Engineer: The target is a DUF1905 domain-containing protein.

Target sequence: MFTFKAVIHKYEKNAEKTGWSFIYIPIDVSEALEPGNKKGFRVKGALDNFPIEGVSLIPVGGGEFIMPINATMRKGTHKATGSTLTVRIEIDPKEYILNSDFILCLEDVPRAYAYFKSLTRSHQNYFSKWIDAAKTELTKSKRITQSIQALSMELGYSEMMRMNKGNKF

Starting minibinder: MLSFEERYLIFARKARERFPGISEDNIFALIDVVDQFIGDEEFDEEEMKEVTDSFLDFIEFYRGNGDLDLLQ

Folding the sequences together gives this model.
Amino acid sequence: MFTFKAVIHKYEKNAEKTGWSFIYIPIDVSEALEPGNKKGFRVKGALDNFPIEGVSLIPVGGGEFIMPINATMRKGTHKATGSTLTVRIEIDPKEYILNSDFILCLEDVPRAYAYFKSLTRSHQNYFSKWIDAAKTELTKSKRITQSIQALSMELGYSEMMRMNKGNKF
Amino acid sequence: MLSFEERYLIFARKARERFPGISEDNIFALIDVVDQFIGDEEFDEEEMKEVTDSFLDFIEFYRGNGDLDLLQ
């Protein structure tokens, strides 16, 4: 667990509804968290007394990273741009867990499962995130069916979405 | 307002226009990042286009690794 103070910054350019709030992660902290890593990684801990988990650190060059500071974090800390946070973080090793119902269904459709396994982990995770985003079990089941149908045709997520928009199953 | 699918399609199209040759994996990584900034906020179609353009401006400004290879 590493502790440091950071000021909330905001990037604004030609955006009427949005600005991008973030903090810098000092190089000595990011090197201690994951030595030699130049790609994004996830952390857990707290901002002041507000708990955080699964938060991505984004590389910005020179060994520096930034952490997104969203509205929930600002509300939970009662802080805004220009305020200082006391940050306590450590590596969050938690990986995305693929939806178990989806995997069970894939196991019953060998062609779809073989193609799914040939995709990158990021791509596999995105199918599962889409399924998990369903607010009802009915929609979840429909998304599983659509995914397996697309994967049986060796279509990725982008291709499935374009096909759904242009044609109905 | 926008479905999960519609948001993806808007974001992916604009990302490919801004960064020709961007990989599918990098698009998925960028979506995860924008979702962390946005949280639970909902947008209509025109708002999502504006938000996406603004986010891609922000990423281009902070492009430290040069190739947007954020995650695997």
């Amino acid at each position: 667990m590493f502790t440091f103070k950071a000021v909330i910054h905001k990037y604004e350019k030609n955006a009427e509804k949005t600005g991008w709030s973030f903090i810098y992660i000092p190089i000595d902290v990011s090197e201690a968290l994951e030595p030699g890593n130049k790609k994004g990684f996830r952390v857990k801990g707290a901002l002041d007394n507000f708990p955080i988990e699964g938060v991505s650190l984004i590389p910005v060059g020179g060994g520096e990273f930034i952490m997104p500071i969203n509205a929930t974090m600002r509300k939970g800390t009662h802080k805004a741009t220009g305020s200082t946070l006391t940050v306590r973080i450590e590596i969050d090793p938690k990986e995305y867990i693929l939806n178990s119902d989806f995997i069970l269904c894939l196991e019953d459709v060998p062609r779809a499962y073989a193609y799914f396994k040939s995709l990158t982990r990021s791509h596999q995770n995105y199918f599962s995130k889409w399924i998990d985003a369903a607010k009802t079990e009915l929609t979840k089941s429909k998304r599983i069916t659509q995914s397996i149908q697309a994967l049986s045709m060796e279509l990725g997520y982008s291709e499935m979405m374009r096909m759904n928009k242009g044609n109905k199953f | 307002m926008l479905s999960f699918e519609e948001r993806y399609l808007i974001f992916a199209r604009k990302a490919r226009e801004r960064f020709p040759g961007i990989s599918e994996d990098n698009i998925f990584a960028l979506i995860d990042v924008v979702d962390q900034f946005i949280g639970d906020e909902e947008f209509d179609e025109e708002e999502m286009k504006e938000v996406t353009d603004s986010f891609l401006d922000f990423i281009e400004f902070y492009r430290g690794n040069g190739d947007l290879d954020l995650l695997q």

Every structure and binding verdict here is a computed prediction, not a measurement.

The first design combines F28Y, E50Y and F58Q. Binder Phe28 rests against target His123, Tyr126 and Tyr157, Glu50 lies near target Glu16, and Phe58 contacts target Tyr11, Trp20, Phe22 and Ile66. Do these mutations improve binding, or are they a liability?

Analyst: Neither; they are predicted to be neutral, so the start remains the reference. Tyr28 adds hydrogen bonds to target His123 and the Ser158 backbone, and Tyr50 removes a like-charge pairing, but Gln58 loses target Phe22 and Ile66. Gains and losses may cancel.

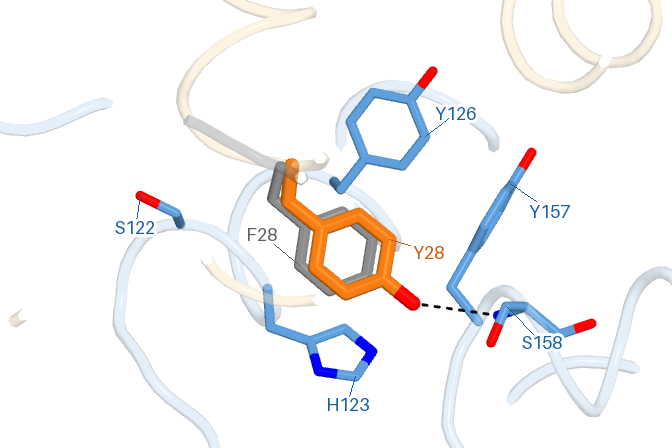
F28Y beside target His123, Tyr126, Tyr157 and Ser158, with the old side chain gray, the new one orange and target residues blue. Only one of the repeated predictions is pictured each time, with dashes for its possible hydrogen bonds; the text counts only contacts that most of the models share.

Engineer: F28R alone replaces that same ring on binder helix 2. Is the effect on affinity positive, negative or null?

Analyst: Negative, by prediction. Arg28 only grazes target Lys117 and Leu119, and binder Phe4 loses target Tyr126, Trp130 and Ala133. A flexible cation probably suits this aromatic patch poorly.

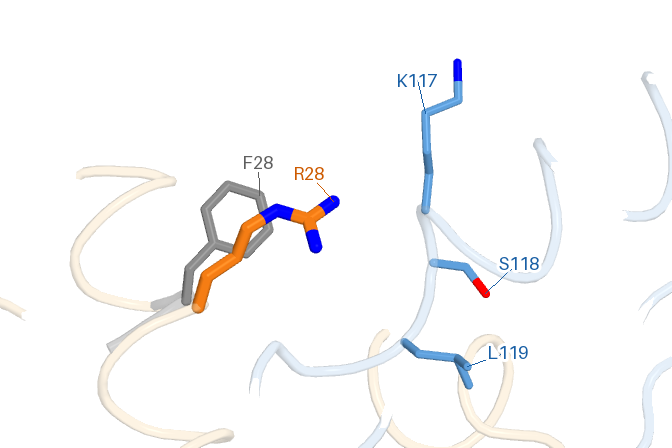
F28R near target Lys117, Ser118 and Leu119, with the old binder laid onto the new pose.

Engineer: Consider D25I, D32V and E47L. Binder Asp25 hydrogen-bonds to target Thr120, while Asp32 and Glu47 form salt bridges with target Lys129 and Lys17, respectively. Better or worse than the reference?

Analyst: Far worse; predicted binding drops sharply. The binder cannot be placed reliably, so its new contacts are unknown. Removing these polar pairings together is a plausible cause.

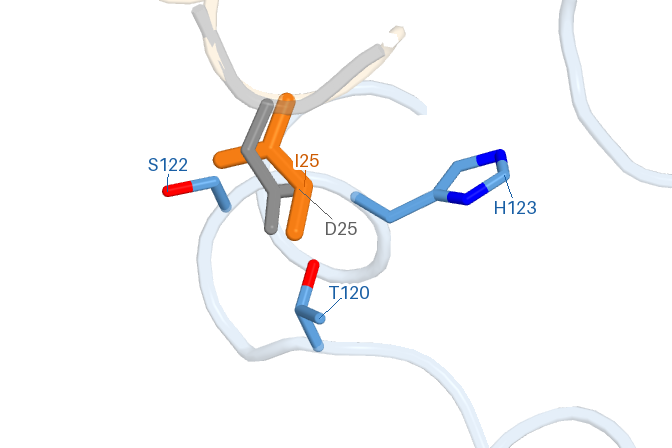
D25I near target Thr120, Ser122 and His123, with the variant laid onto the earlier pose.

Engineer: On binder helix 3, Phe61 leans against target Tyr11. Should F61K count as a gain-of-binding mutation?

Analyst: Yes, it gains predicted binding and becomes the reference. Lys61 has no persistent target contact. Elsewhere, binder Val33 reaches target Trp20 and Glu42 makes a backbone hydrogen bond to target Lys17, while binder Ser54 loses its bonds to Trp20. These mixed shifts don't clearly explain the gain.

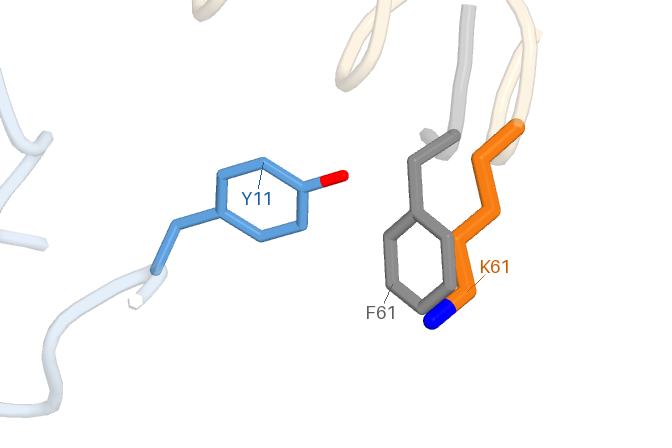
F61K beside target Tyr11.

Engineer: Now Q36S, F43D and S54E. Binder Gln36 contacts target Val55, Ser56 and Asn70, loop residue Phe43 meets target Lys17, and Ser54 skims target Tyr11, Thr18 and Trp20. Gain, loss or wash?

Analyst: A large predicted loss. Ser36 keeps only its backbone bond to Asn70, and Asp43 disengages. Glu54 meets Trp20, but binder Val33 and Val34 leave that ring. Serine may be too short to replace glutamine, though no mutation is isolated here.

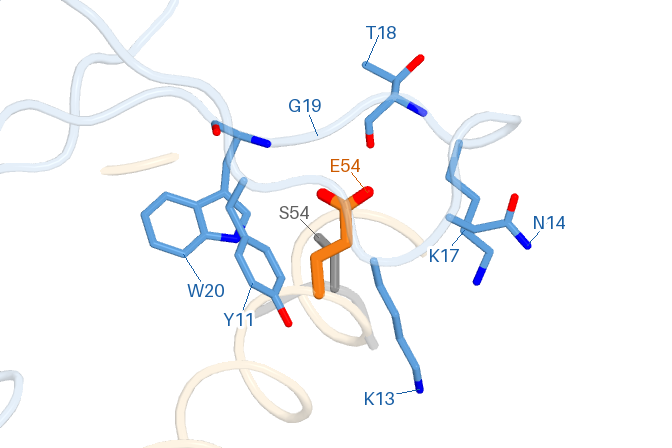
S54E among target Tyr11, Lys17, Thr18 and Trp20.

Engineer: Phe37, on binder helix 2, sits against target Trp20 and Asn70. What's F37M likely to do to binding?

Analyst: Likely nothing, the prediction says, so Phe37 stays. Met37 holds Trp20 and meets target Pro68, although binder Val51 loses Trp20. A sizeable nonpolar side chain seems sufficient, even without a ring.

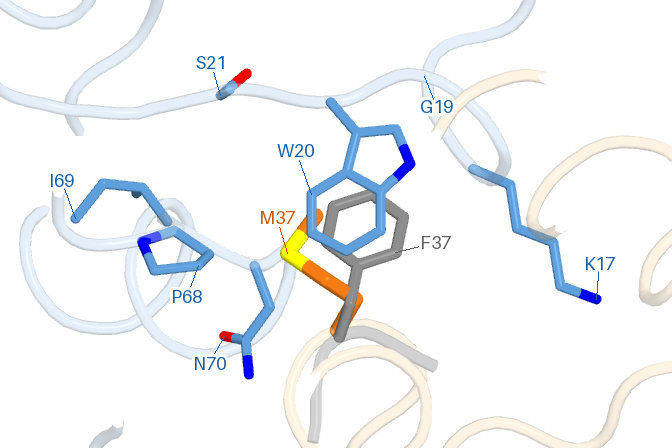
F37M beside target Trp20, Pro68 and Asn70.

Engineer: Take Y8L, F37A and L68F. Tyr8, on binder helix 1, contacts target Tyr126, Tyr157 and Met161 and hydrogen-bonds to Ser158. Binder Phe37 still meets target Trp20, and loop residue Leu68 has no stable partner. Improvement or liability?

Analyst: A predicted liability. Leu8 retains only Tyr157, Ala37 scarcely reaches Trp20, and Phe68 stays unengaged. Shrinking two interface aromatics probably leaves gaps, but their costs can't be separated.

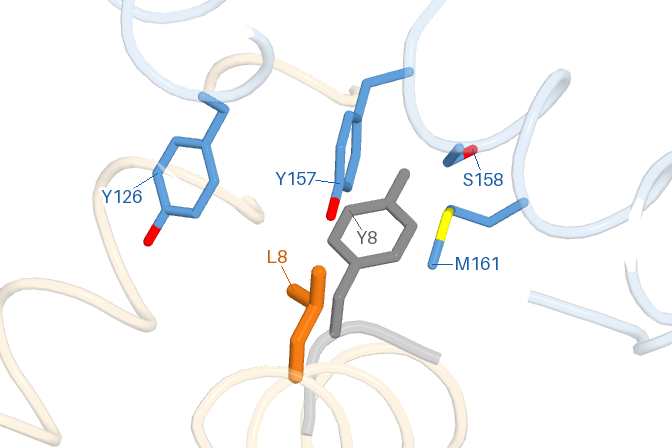
Y8L beside target Tyr126, Tyr157, Ser158 and Met161.

Engineer: D25Q alone changes the binder's helix 2 aspartate that bonds to target Thr120. Positive, negative or null?

Analyst: Negative for modelled affinity. Gln25 still touches Thr120 but loses the hydrogen bond. Polarity alone seems insufficient; aspartate's shorter reach or its charge may matter.

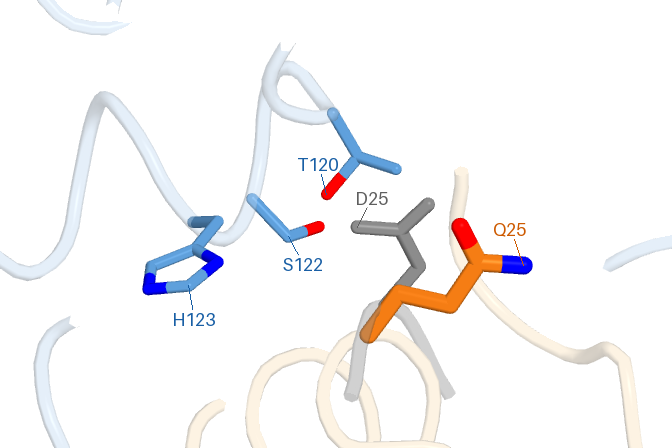
D25Q near target Thr120, Ser122 and His123.

Engineer: I'm weighing Y62F, R63V and Q72N. On binder helix 3, Tyr62 touches target Val60 and Arg63 has no regular partner, while terminal Gln72 meets target Phe41. Does this bind better or worse than the reference?

Analyst: Far better, by prediction, and all three join F61K in the reference. Phe62 nestles against target Tyr11 and Phe22, Val63 brushes target Ile58 and Pro59, and Asn72 makes only glancing contacts. Binder Asp32 and Gln36 gain hydrogen bonds to target Ser122 and the Gly54 backbone, respectively. Dropping the hydroxyl may help the ring settle among aromatics, but the gain belongs to the set.

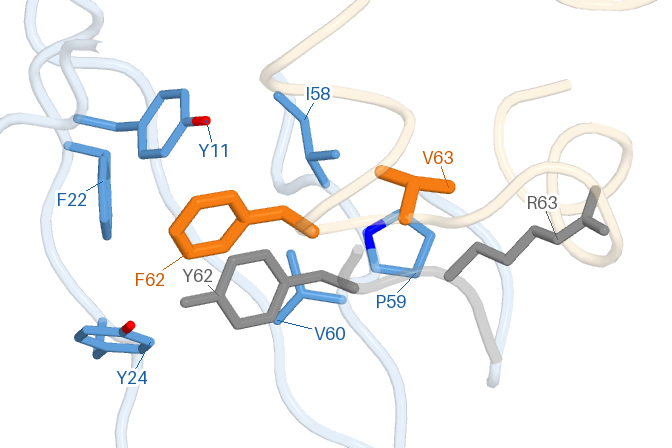
Y62F and R63V with target Tyr11, Phe22, Ile58, Pro59 and Val60.

Engineer: Binder Phe37 now contacts target Trp20, Ile58 and Pro68. Is F37R a gain-of-binding variant?

Analyst: No, predicted binding falls steeply. Arg37 keeps Trp20 and bonds to the backbone of target Lys17 and Gly19, but leaves Ile58 and Pro68. The bonds binder Asp32 and Gln36 just gained also vanish. The new bonds probably can't repay placing a charge in this nonpolar patch.

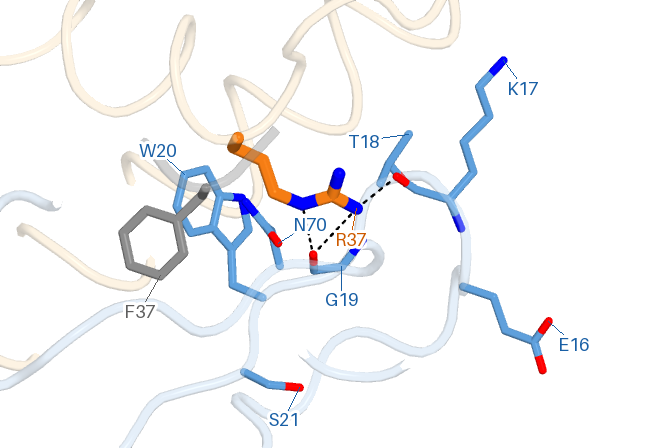
F37R beside target Lys17, Gly19, Trp20 and Asn70.

Engineer: Quick check on F4I, where binder helix 1 meets target Tyr126, Lys129, Trp130 and Ala133: gain, loss or wash?

Analyst: A predicted wash, so Phe4 stays. Ile4 reaches the same residues, suggesting that hydrophobic bulk matters more here than aromaticity.

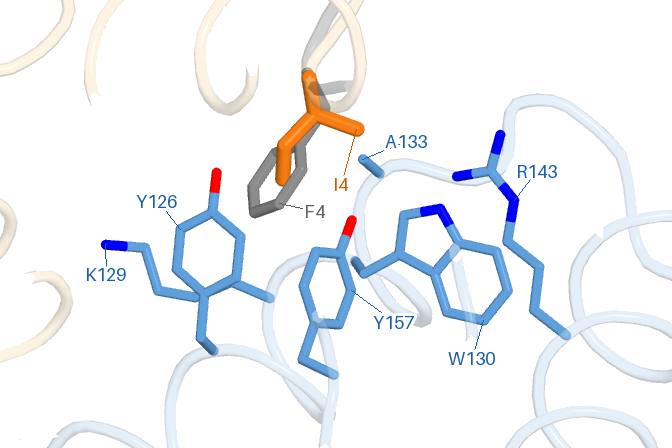
F4I against target Tyr126, Lys129, Trp130 and Ala133.

Engineer: Binder Val63 only brushes target Ile58 and Pro59. What's V63S likely to do?

Analyst: It is expected to diminish binding. Ser63 has no lasting target contact. Even a light nonpolar touch may help, though such faint contacts are a thin explanation.

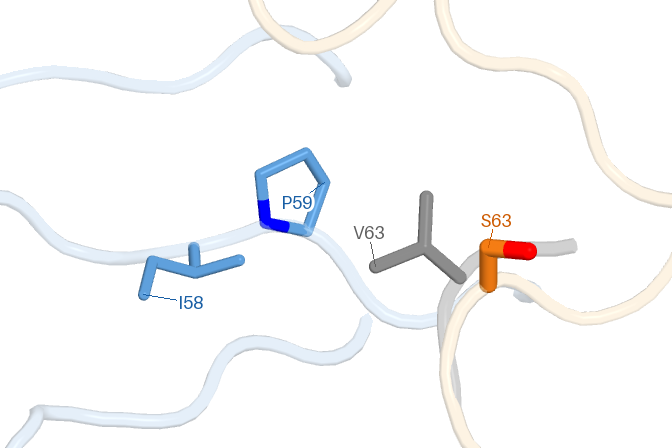
V63S near target Ile58 and Pro59.

Engineer: Next are D25L, A29T and L71Q. Binder Asp25 now bonds to target Thr120 and His123, Ala29 grazes target Ser122, and Leu71 in the tail rests on target Pro59. Do they help or hurt?

Analyst: They hurt predicted binding badly. Leu25 touches Thr120 without hydrogen bonding, Thr29 still only grazes Ser122, and Gln71 leaves Pro59. Binder Leu70 also loses its backbone bond to target Gly40. Both the helix and the tail may contribute.

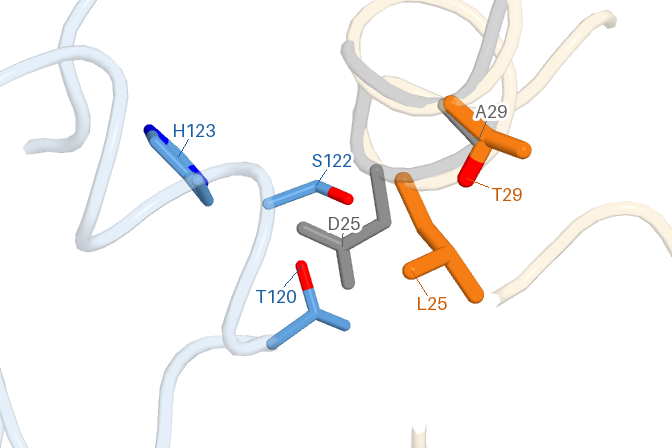
D25L and A29T near target Thr120, Ser122 and His123.

Engineer: L71V alone shortens that tail leucine on target Pro59. Is its effect positive, negative or null?

Analyst: Strongly negative in the prediction. Val71 leaves Pro59 and merely skims target Lys39 and Ser122, while binder Asp32 and Gln36 lose hydrogen bonds. Since valine and glutamine both miss Pro59, the position seems to need leucine's reach and nonpolar character together.

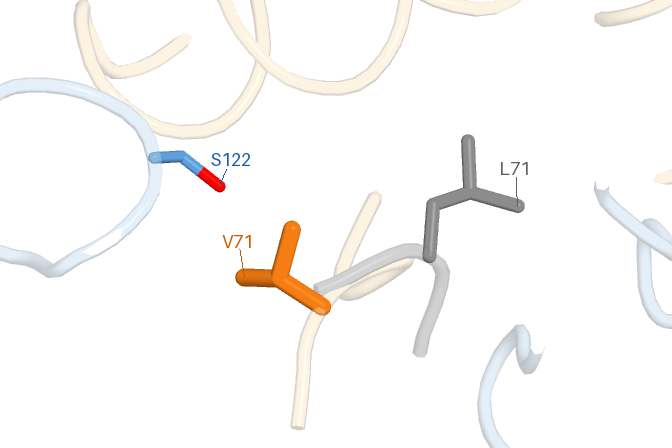
L71V near target Ser122, with the old binder laid onto the new pose.

Engineer: Binder Leu70 contacts target Lys38, Lys39 and Pro59, and pairs backbone to backbone with Gly40. If I order L70K, should I expect better or worse binding?

Analyst: Neither; it is predicted to be about the same, and the reference stands. Lys70 loses the packing but keeps the Gly40 bond, which plausibly matters more than the side chain.

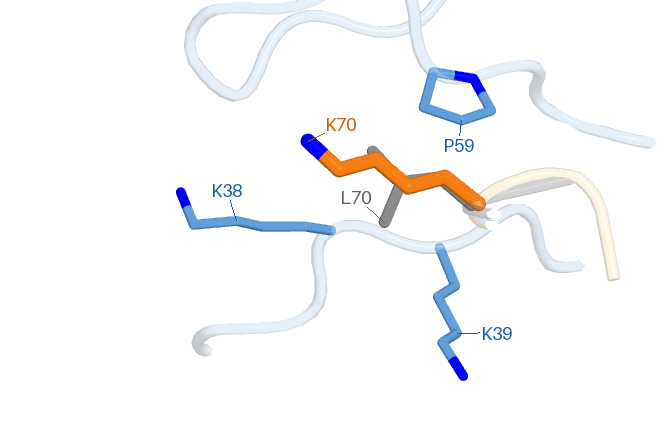
L70K beside target Lys38, Lys39 and Pro59.

Engineer: And L70N, replacing that same leucine: does it gain binding?

Analyst: No, modelled binding is about level, so Leu70 stays. Asn70 keeps the bond to target Gly40 and touches Pro59, again suggesting a mainly backbone role.

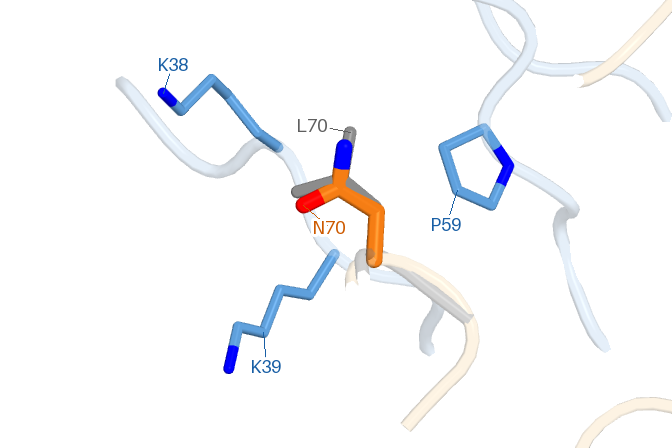
L70N beside target Lys38, Lys39 and Pro59.

Engineer: Which design comes out best overall?

Analyst: The one carrying F61K, Y62F, R63V and Q72N. It is predicted to bind far better than the start, with a confidently modelled interface.

Its sequence: MLSFEERYLIFARKARERFPGISEDNIFALIDVVDQFIGDEEFDEEEMKEVTDSFLDFIEKFVGNGDLDLLN

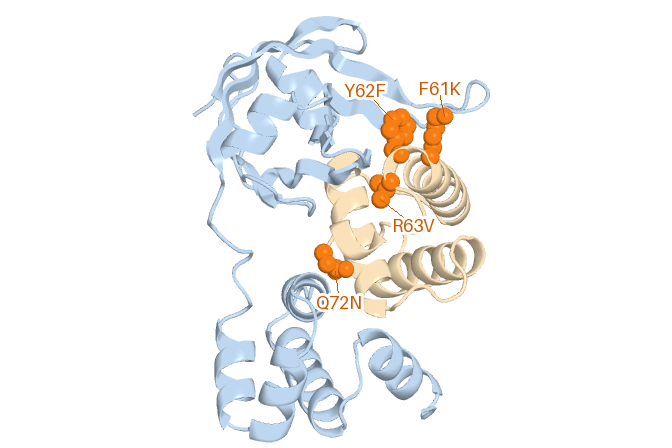
The final complex, with the target pale blue, the binder pale orange and side chains that differ from the start as orange spheres.

Engineer: What does this target want from a binder?

Analyst: The predictions favor nonpolar cover over two patches. Around target Tyr126, that means an aromatic at binder position 28, phenylalanine or isoleucine at 4, and probably tyrosine at 8. Around target Trp20, Tyr11 and Phe22, it means phenylalanine or methionine at 37 and probably phenylalanines at 58 and 62, though 8, 58 and 62 change only in combinations.

They also favor binder Lys61 over phenylalanine, Val63 over serine, and Leu71 reaching target Pro59. Binder Asp25, and probably Asp32 and Gln36, supply the polar anchors, while position 70 tolerates substitutions that keep its backbone bond. Avoid arginine at 28 or 37, shortening Leu71, and giving up Asp25's hydrogen bonds.